Designing a minibinder against an archaeal Roadblock/LAMTOR2 protein

The target is a Roadblock/LAMTOR2 domain-containing protein from Archaea.

Target sequence: MTLVEMVRALRDATKAEAAAVINRDGAVVAADLPPSVSQETFSIMCAAILGAGMTASTELRHAAPHRVVLESEDATVLILEVGRRAMLVLVVPPERHSAELDAIVARFVQAAARELD

Starting minibinder: SDPGVDQIKVGIRSVKLNIRWAKNGEATKAKLQKGLAFGKFHFKLHTKLYKRQAAEMDKGDKEEVAIVAEQKALLKELKALIKELAKLIKKTP

Computed backbone of the complex, before any changes:
Amino acid sequence: MTLVEMVRALRDATKAEAAAVINRDGAVVAADLPPSVSQETFSIMCAAILGAGMTASTELRHAAPHRVVLESEDATVLILEVGRRAMLVLVVPPERHSAELDAIVARFVQAAARELD
Amino acid sequence: SDPGVDQIKVGIRSVKLNIRWAKNGEATKAKLQKGLAFGKFHFKLHTKLYKRQAAEMDKGDKEEVAIVAEQKALLKELKALIKELAKLIKKTP
């Protein structure tokens, strides 16, 4: 199964609004995004968000974050490290962020990391 | 991958995208000004982090020296792109 197919399957399984695997330098690896979303803008900004989180944690002399979560009134954005060079970005309605979703995402992250290594 | 190198590349991609928008008339002046502000902030932040990493590196470690050199080169590129975007914004109605 290709990484693109894995991303599509993840979006379907989680009923996510958007799903993407992005390199930490802002390049898109695989994406399944609504047509209205600028893939380039979205990927660049998500990579910047993860980098800012890592920088803030380093200033506190803490480990890099396991994930970054953006919570707004109509969406939850999950940004999770995938291997050493990438991240998963998943956008879901806030009520859908559950332990079950986290389990699905964890399995995806492990499988995607193997594909990228 | 080095997080500093990755983040300077993020800045470069962002500024390049705004330059493309400016040249093609694909964004408002206000949107381009926000993109310029992000680029400048990103440049200032990562210049400070680069200087700290360069001061702390083990000069005998070839990998660390190469990483710091790459950050320096990428920051120079980012600075030039920021200047180019600023010029294009002045020409935007």

Every structure and outcome here is a computed prediction, and none rests on a measurement.

Introduce His46→Arg + Ala55→Lys into the binder and what you get is no real shift in predicted binding. Both sit on helix 2, and neither original residue has a steady contact. Arg46 gains a hydrogen bond to the target's Thr55, while Lys55 finds no partner. The binder's Phe38 also loses its packing against the target's Ala48, which may offset the gain. The starting design remains the parent.

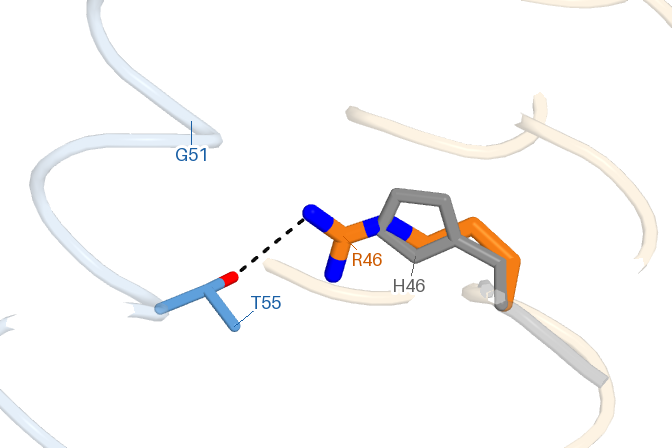
His46→Arg beside the target's Gly51 and Thr55, with the old side chain in gray, the new one in orange and target residues in blue. Only one of the repeated predictions is pictured each time, with dashes for its possible hydrogen bonds; only those that persist from model to model count as bonds in the text.

On this prediction, Pro3→Val + Leu17→Tyr would make binding stronger. Both lie on helix 1. Valine packs against the target's Met54, as proline did. Leu17 touched only the target's Glu40, whereas the larger tyrosine also reaches Ile44, a plausible nonpolar partner for its ring. The binder's Ser14 now meets Ile44 too, and its Trp21 hydrogen bonds to Glu40, although Asp6 loses touch with the target's Asp25 and Val10 with Ala48. We cannot divide the credit between the mutations. This variant becomes the parent.

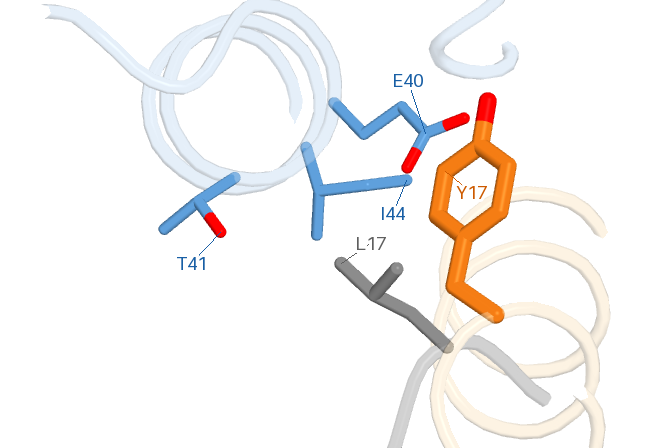
Leu17→Tyr with the target's Glu40, Thr41 and Ile44.

Let's talk about Arg20→Gln + Phe38→Glu. The pair is predicted to hurt binding. Arg20, on helix 1, formed a salt bridge with the target's Glu40, which neutral glutamine cannot do. Phe38 lay against the target's Met45 and Ala48, a nonpolar patch ill suited to a carboxylate. Neither replacement holds a contact, and the hydrogen bond from the binder's Trp21 goes as well. We keep the parent.

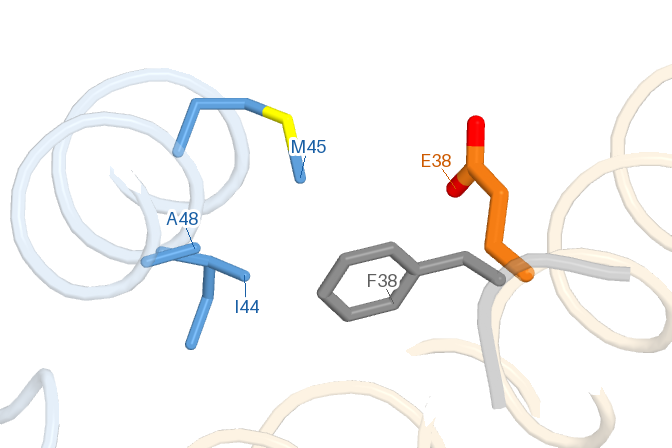
Phe38→Glu with the target's Ile44, Met45 and Ala48.

Following Val10→Arg + Tyr17→Asn, the modelled complex is far less stable. The variant cannot be placed reliably on the target, so we can reason only from the old contacts. Val10 and Tyr17, both on helix 1, packed against the target's Ile44. A long, charged arginine may not fit where valine sat, and a small, polar asparagine probably cannot cover what the ring did. The parent stands.

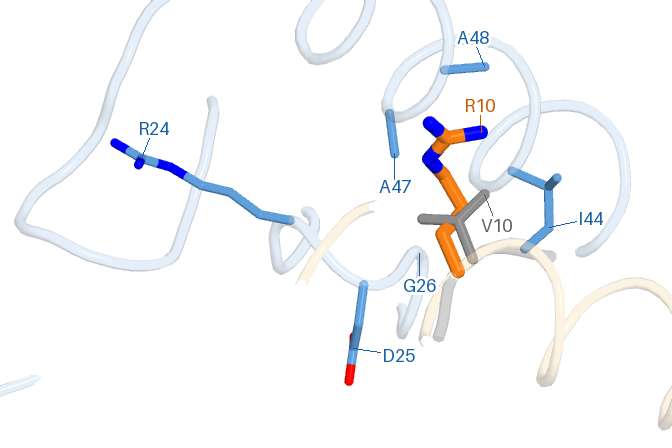
Val10→Arg with the target's Arg24, Asp25, Gly26, Ile44, Ala47 and Ala48.

Introduce Arg13→Glu + Tyr17→Arg and what you get is a steep decline in predicted binding, again with no trustworthy pose. In the parent, Arg13 reaches from helix 1 to a target loop, making a salt bridge with Asp25 and a hydrogen bond to its backbone, and packing against Gly26, Ala27 and nearby Ile44. Glutamate would presumably repel Asp25, and the other mutation removes the ring from Ile44. Neither is kept.

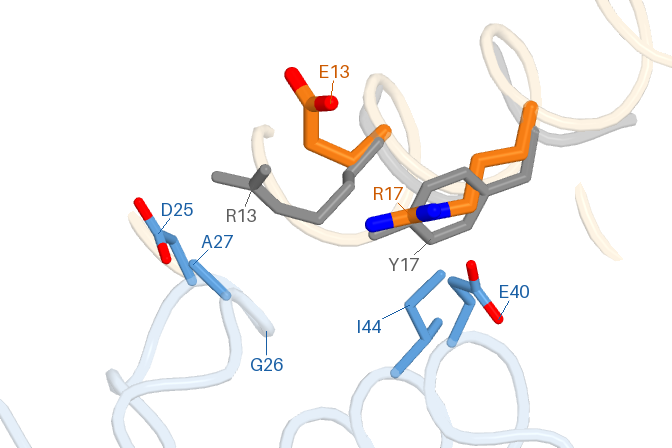
Arg13→Glu + Tyr17→Arg with the target's Asp25, Gly26, Ala27, Glu40 and Ile44.

On this prediction, Trp21→Tyr + Gln53→Arg would make binding stronger. Trp21, on helix 1, both packed against the target's Glu40 and hydrogen bonded to it, and tyrosine keeps only the hydrogen bond. Position 53, on helix 2, has no steady contact before or after. A hydroxyl is a good donor to a carboxylate, but the contacts do not really explain the gain. Both mutations pass into the new parent.

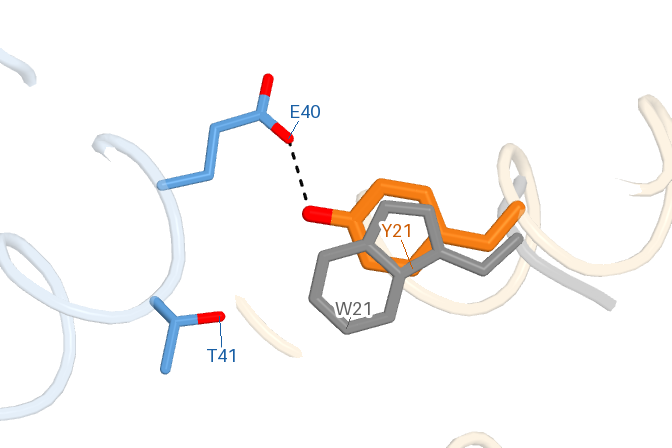
Trp21→Tyr with the target's Glu40 and Thr41.

Let's talk about Tyr17→His + Leu49→Ser. Together they are expected to hurt binding badly. The smaller histidine still touches the target's Glu40 but no longer reaches Ile44. On helix 2, Leu49 packed against the target's Thr55, and the short, polar serine gives that up. The binder's Arg52 also ends up near the target's Arg61, a like charge. Lost packing on both helices is a likely cause, and the parent stays.

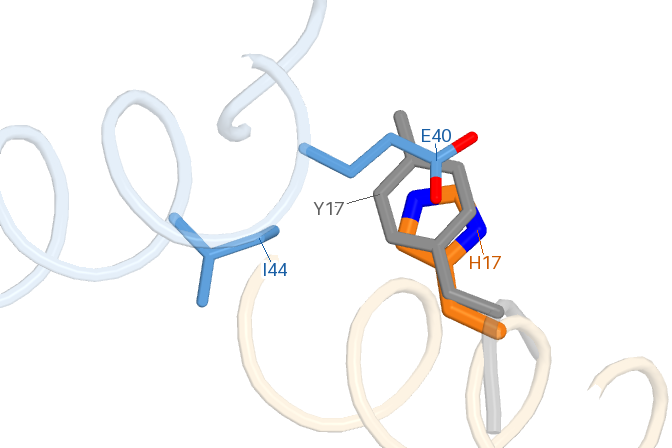
Tyr17→His with the target's Glu40 and Ile44.

Following Gln7→Ser + Phe38→Tyr, the complex is predicted to be less stable. Gln7, on helix 1, hydrogen bonded to the backbone of the target's Ala47 and packed against Gly51. Serine, apparently too short, only grazes Gly51. Phe38 in this parent touches the target's Ile44 and Met45, while tyrosine retains just Met45, so even an added hydroxyl may be unwelcome here. We discard the variant.

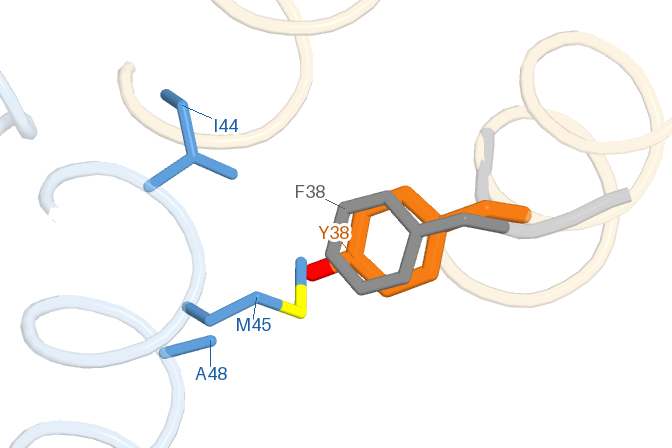
Phe38→Tyr with the target's Ile44, Met45 and Ala48.

Introduce Arg13→Ile + Arg20→Tyr and what you get is a large drop in computed binding. Isoleucine still packs against the target's Asp25 and Ile44, but it can supply neither the salt bridge nor the hydrogen bond, and it misses Gly26 and Ala27. Tyr20 makes no lasting contact, and the binder's Tyr21 lets go of Glu40. Both acidic target residues lose their charged partners, which probably accounts for the drop. The parent is unchanged.

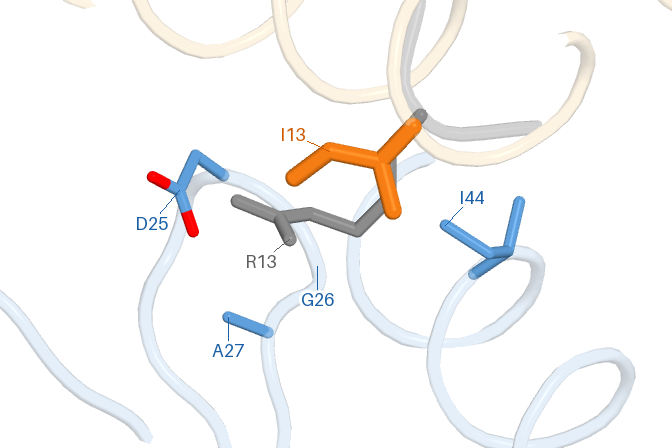
Arg13→Ile with the target's Asp25, Gly26, Ala27 and Ile44.

On this prediction, Arg20→Gln + Leu49→Ala would make binding much weaker. The salt bridge to the target's Glu40 disappears, as does the packing against Thr55. Alanine is nonpolar, yet it loses that contact just as serine did, which suggests that position 49 needs reach. Either loss could contribute, and we stay with the parent.

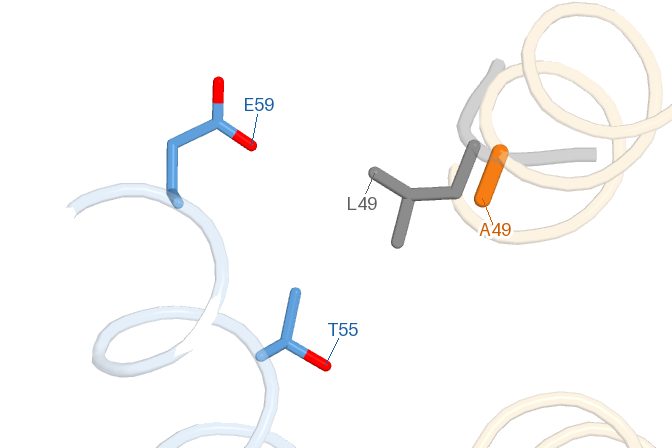
Leu49→Ala with the target's Thr55 and Glu59.

Let's talk about His42→Lys + His46→Arg. This pair is predicted to help binding. Neither histidine on helix 2 had a steady contact. Lys42 just brushes the target's Ala48, and the long arginine donates a hydrogen bond to Thr55. It is tempting to credit that bond, but it also formed alongside Ala55→Lys, on an earlier parent, with no net gain. The benefit may depend on Lys42 or on the intervening mutations. This variant is our new parent.

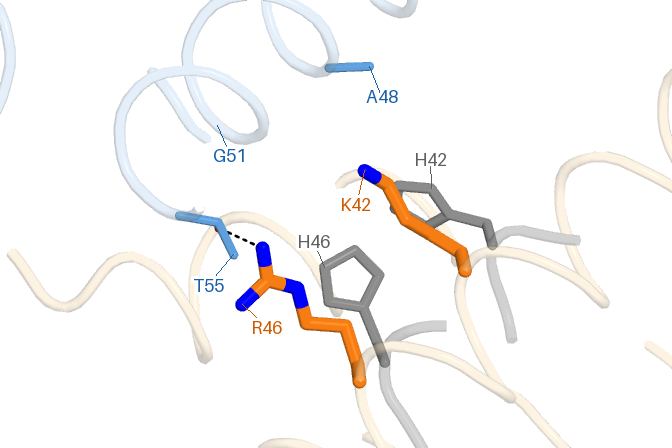
His42→Lys + His46→Arg with the target's Ala48, Gly51 and Thr55.

Following Val3→Leu + Arg20→Gln, the modelled complex is less stable. Leucine packs against the target's Met54 as valine did, while glutamine again fails to engage Glu40. The missing salt bridge is the likelier explanation, since every variant carrying Gln20 has fared worse, though always with a second mutation. The parent is retained.

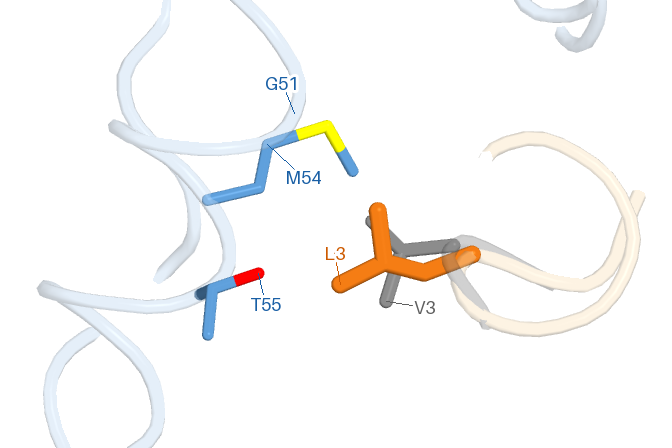
Val3→Leu with the target's Gly51, Met54 and Thr55.

Introduce Val5→Glu + Gln71→Met and what you get is essentially no shift in predicted binding. These positions, on helices 1 and 3, have no steady contact with the target in either form. The binder's Ser1 picks up a backbone hydrogen bond with the target's Arg84 and packing against Arg85, but contacts at a chain end may be too mobile to matter much. We do not carry the mutations forward.

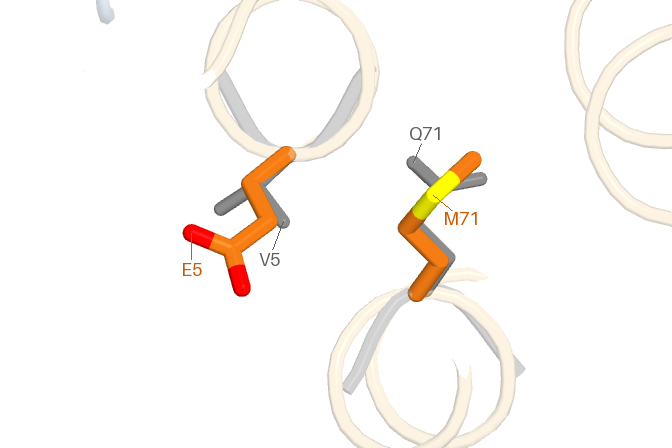
Val5→Glu + Gln71→Met, with no target residue near enough to draw.

On this prediction, Lys9→Ile + Arg13→Tyr would make binding weaker. On helix 1, Ile9 packs against the target's Asp25 as lysine did, and Tyr13 covers Asp25, Ala27 and Ile44. Much of the packing survives, but the salt bridge and backbone hydrogen bond do not. Both positive charges near Asp25 are gone, and the binder's Asp6 now sits close to that like charge. Shape alone seems insufficient at this loop, so the parent stays.

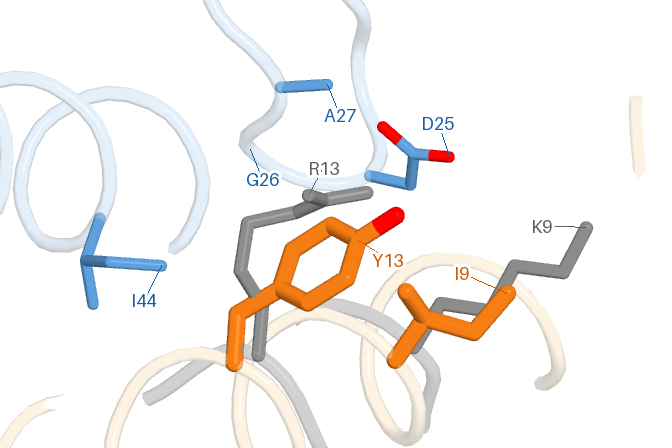
Lys9→Ile + Arg13→Tyr with the target's Asp25, Gly26, Ala27 and Ile44.

Let's talk about Val15→Ala + Gln33→Lys. They are computed to hurt binding severely. Neither position, on helices 1 and 2 respectively, holds a contact with the target before or after, and the visible change is that the binder's Val10 loses Ile44. The contacts hardly explain so large an effect. Perhaps Val15 helps support helix 1 within the binder's fold. We keep the parent.

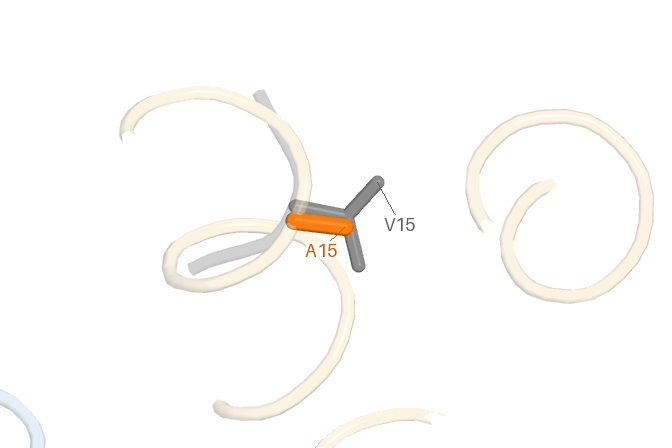
Val15→Ala, with no target residue within drawing range.

Following Gly39→Leu + Gln71→Met, the predicted complex is far less stable, and its pose is uncertain. Neither original residue had a steady target contact. Met71 was tolerated alongside Val5→Glu, so suspicion falls on Leu39, next to Phe38 on helix 2. A bulky side chain in place of glycine could disturb how the binder's helices pack. The variant is set aside.

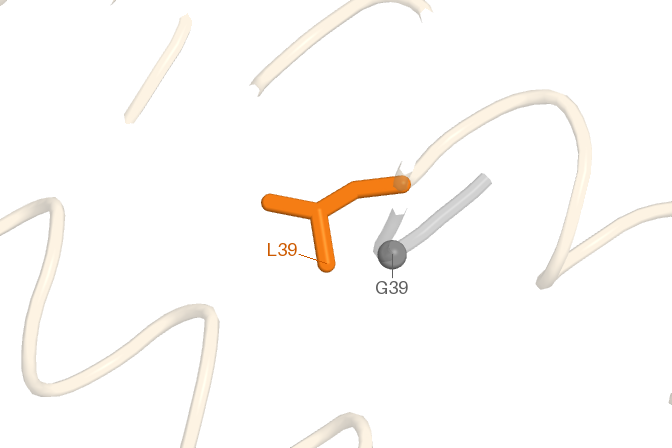
Gly39→Leu, with no target residue close enough to show.

Introduce Asp6→Gly + Arg20→Leu and what you get is a sharp decline in expected binding. Asp6 packed against the target's Arg24, whereas glycine scarcely touches Arg24 or Asp25 and may loosen helix 1. Leucine cannot replace the salt bridge to Glu40. The binder's Val10 also loses Ile44 and its Tyr21 loses Glu40, so the disruption runs along the helix. The parent stands.

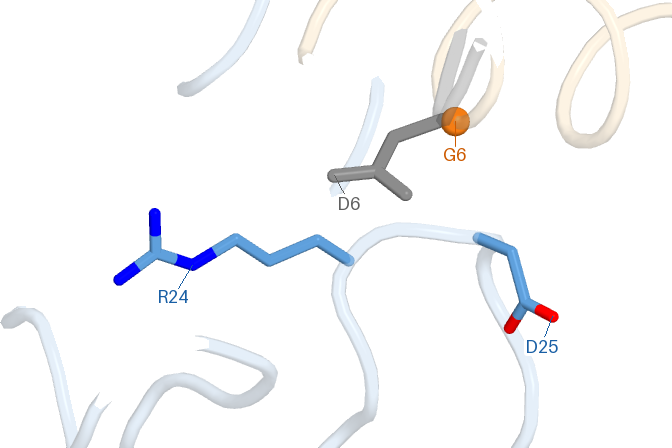
Asp6→Gly with the target's Arg24 and Asp25.

On this prediction, Arg13→Glu + Arg46→Lys would make binding far weaker, with no dependable pose. Lysine preserves the charge at position 46, though it may not keep the hydrogen bond to the target's Thr55. Reversing the charge that faces Asp25 is the more probable cause, since both variants with Glu13 lose a defined pose. Neither mutation is adopted.

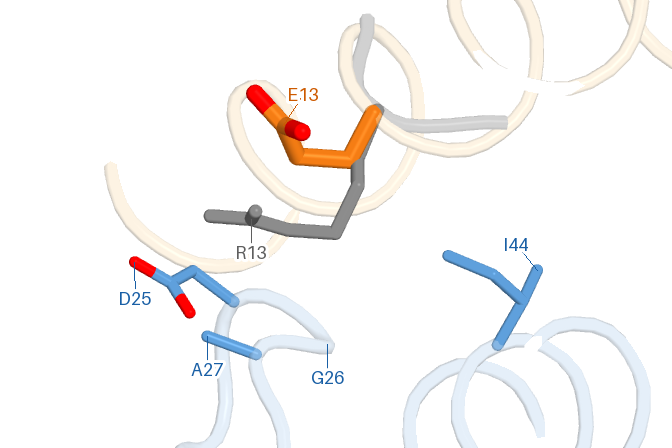
Arg13→Glu, with the variant laid onto the earlier design's pose, beside the target's Asp25, Gly26, Ala27 and Ile44.

The best design is therefore the parent carrying Pro3→Val + Leu17→Tyr + Trp21→Tyr + His42→Lys + His46→Arg + Gln53→Arg. It is predicted to bind far better than the starting design, and its interface is modelled with confidence.

Final sequence: SDVGVDQIKVGIRSVKYNIRYAKNGEATKAKLQKGLAFGKFKFKLRTKLYKRRAAEMDKGDKEEVAIVAEQKALLKELKALIKELAKLIKKTP

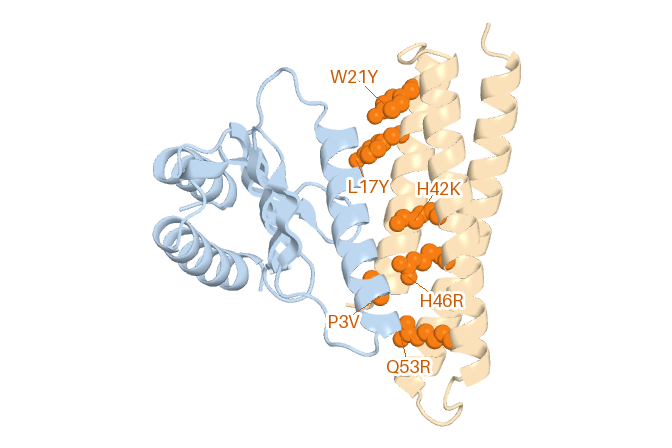
The whole final complex, with the target in pale blue, the binder in pale orange and the side chains that differ from the start as orange spheres.

What does this target want from a binder? With the caution that every mutation came paired with another, the predictions favor nonpolar packing flanked by positive charges. The target's Ile44 is best covered by a compact Val10 and an aromatic Tyr17, with Ser14 alongside and Phe38 extending over Met45 and Ala48. On one side, Arg13 supplies charge and a hydrogen bond to the target's Asp25, with Lys9 nearby. On the other, Arg20 and the hydroxyl of Tyr21 engage Glu40.

Around these, the models favor side chains with enough reach: Gln7 for the target's Ala47 backbone, Arg46 and Leu49 near Thr55, and Arg52 for a salt bridge with Glu59. A nonpolar residue at position 3 meets Met54. They argue against acidic or neutral replacements for Arg13, neutral ones for Arg20, charged residues at positions 10, 17 and 38, and shorter side chains at 7, 17 and 49. They also favor leaving Asp6 in place, along with Val15 and Gly39, which make no steady target contact but may hold the binder in shape.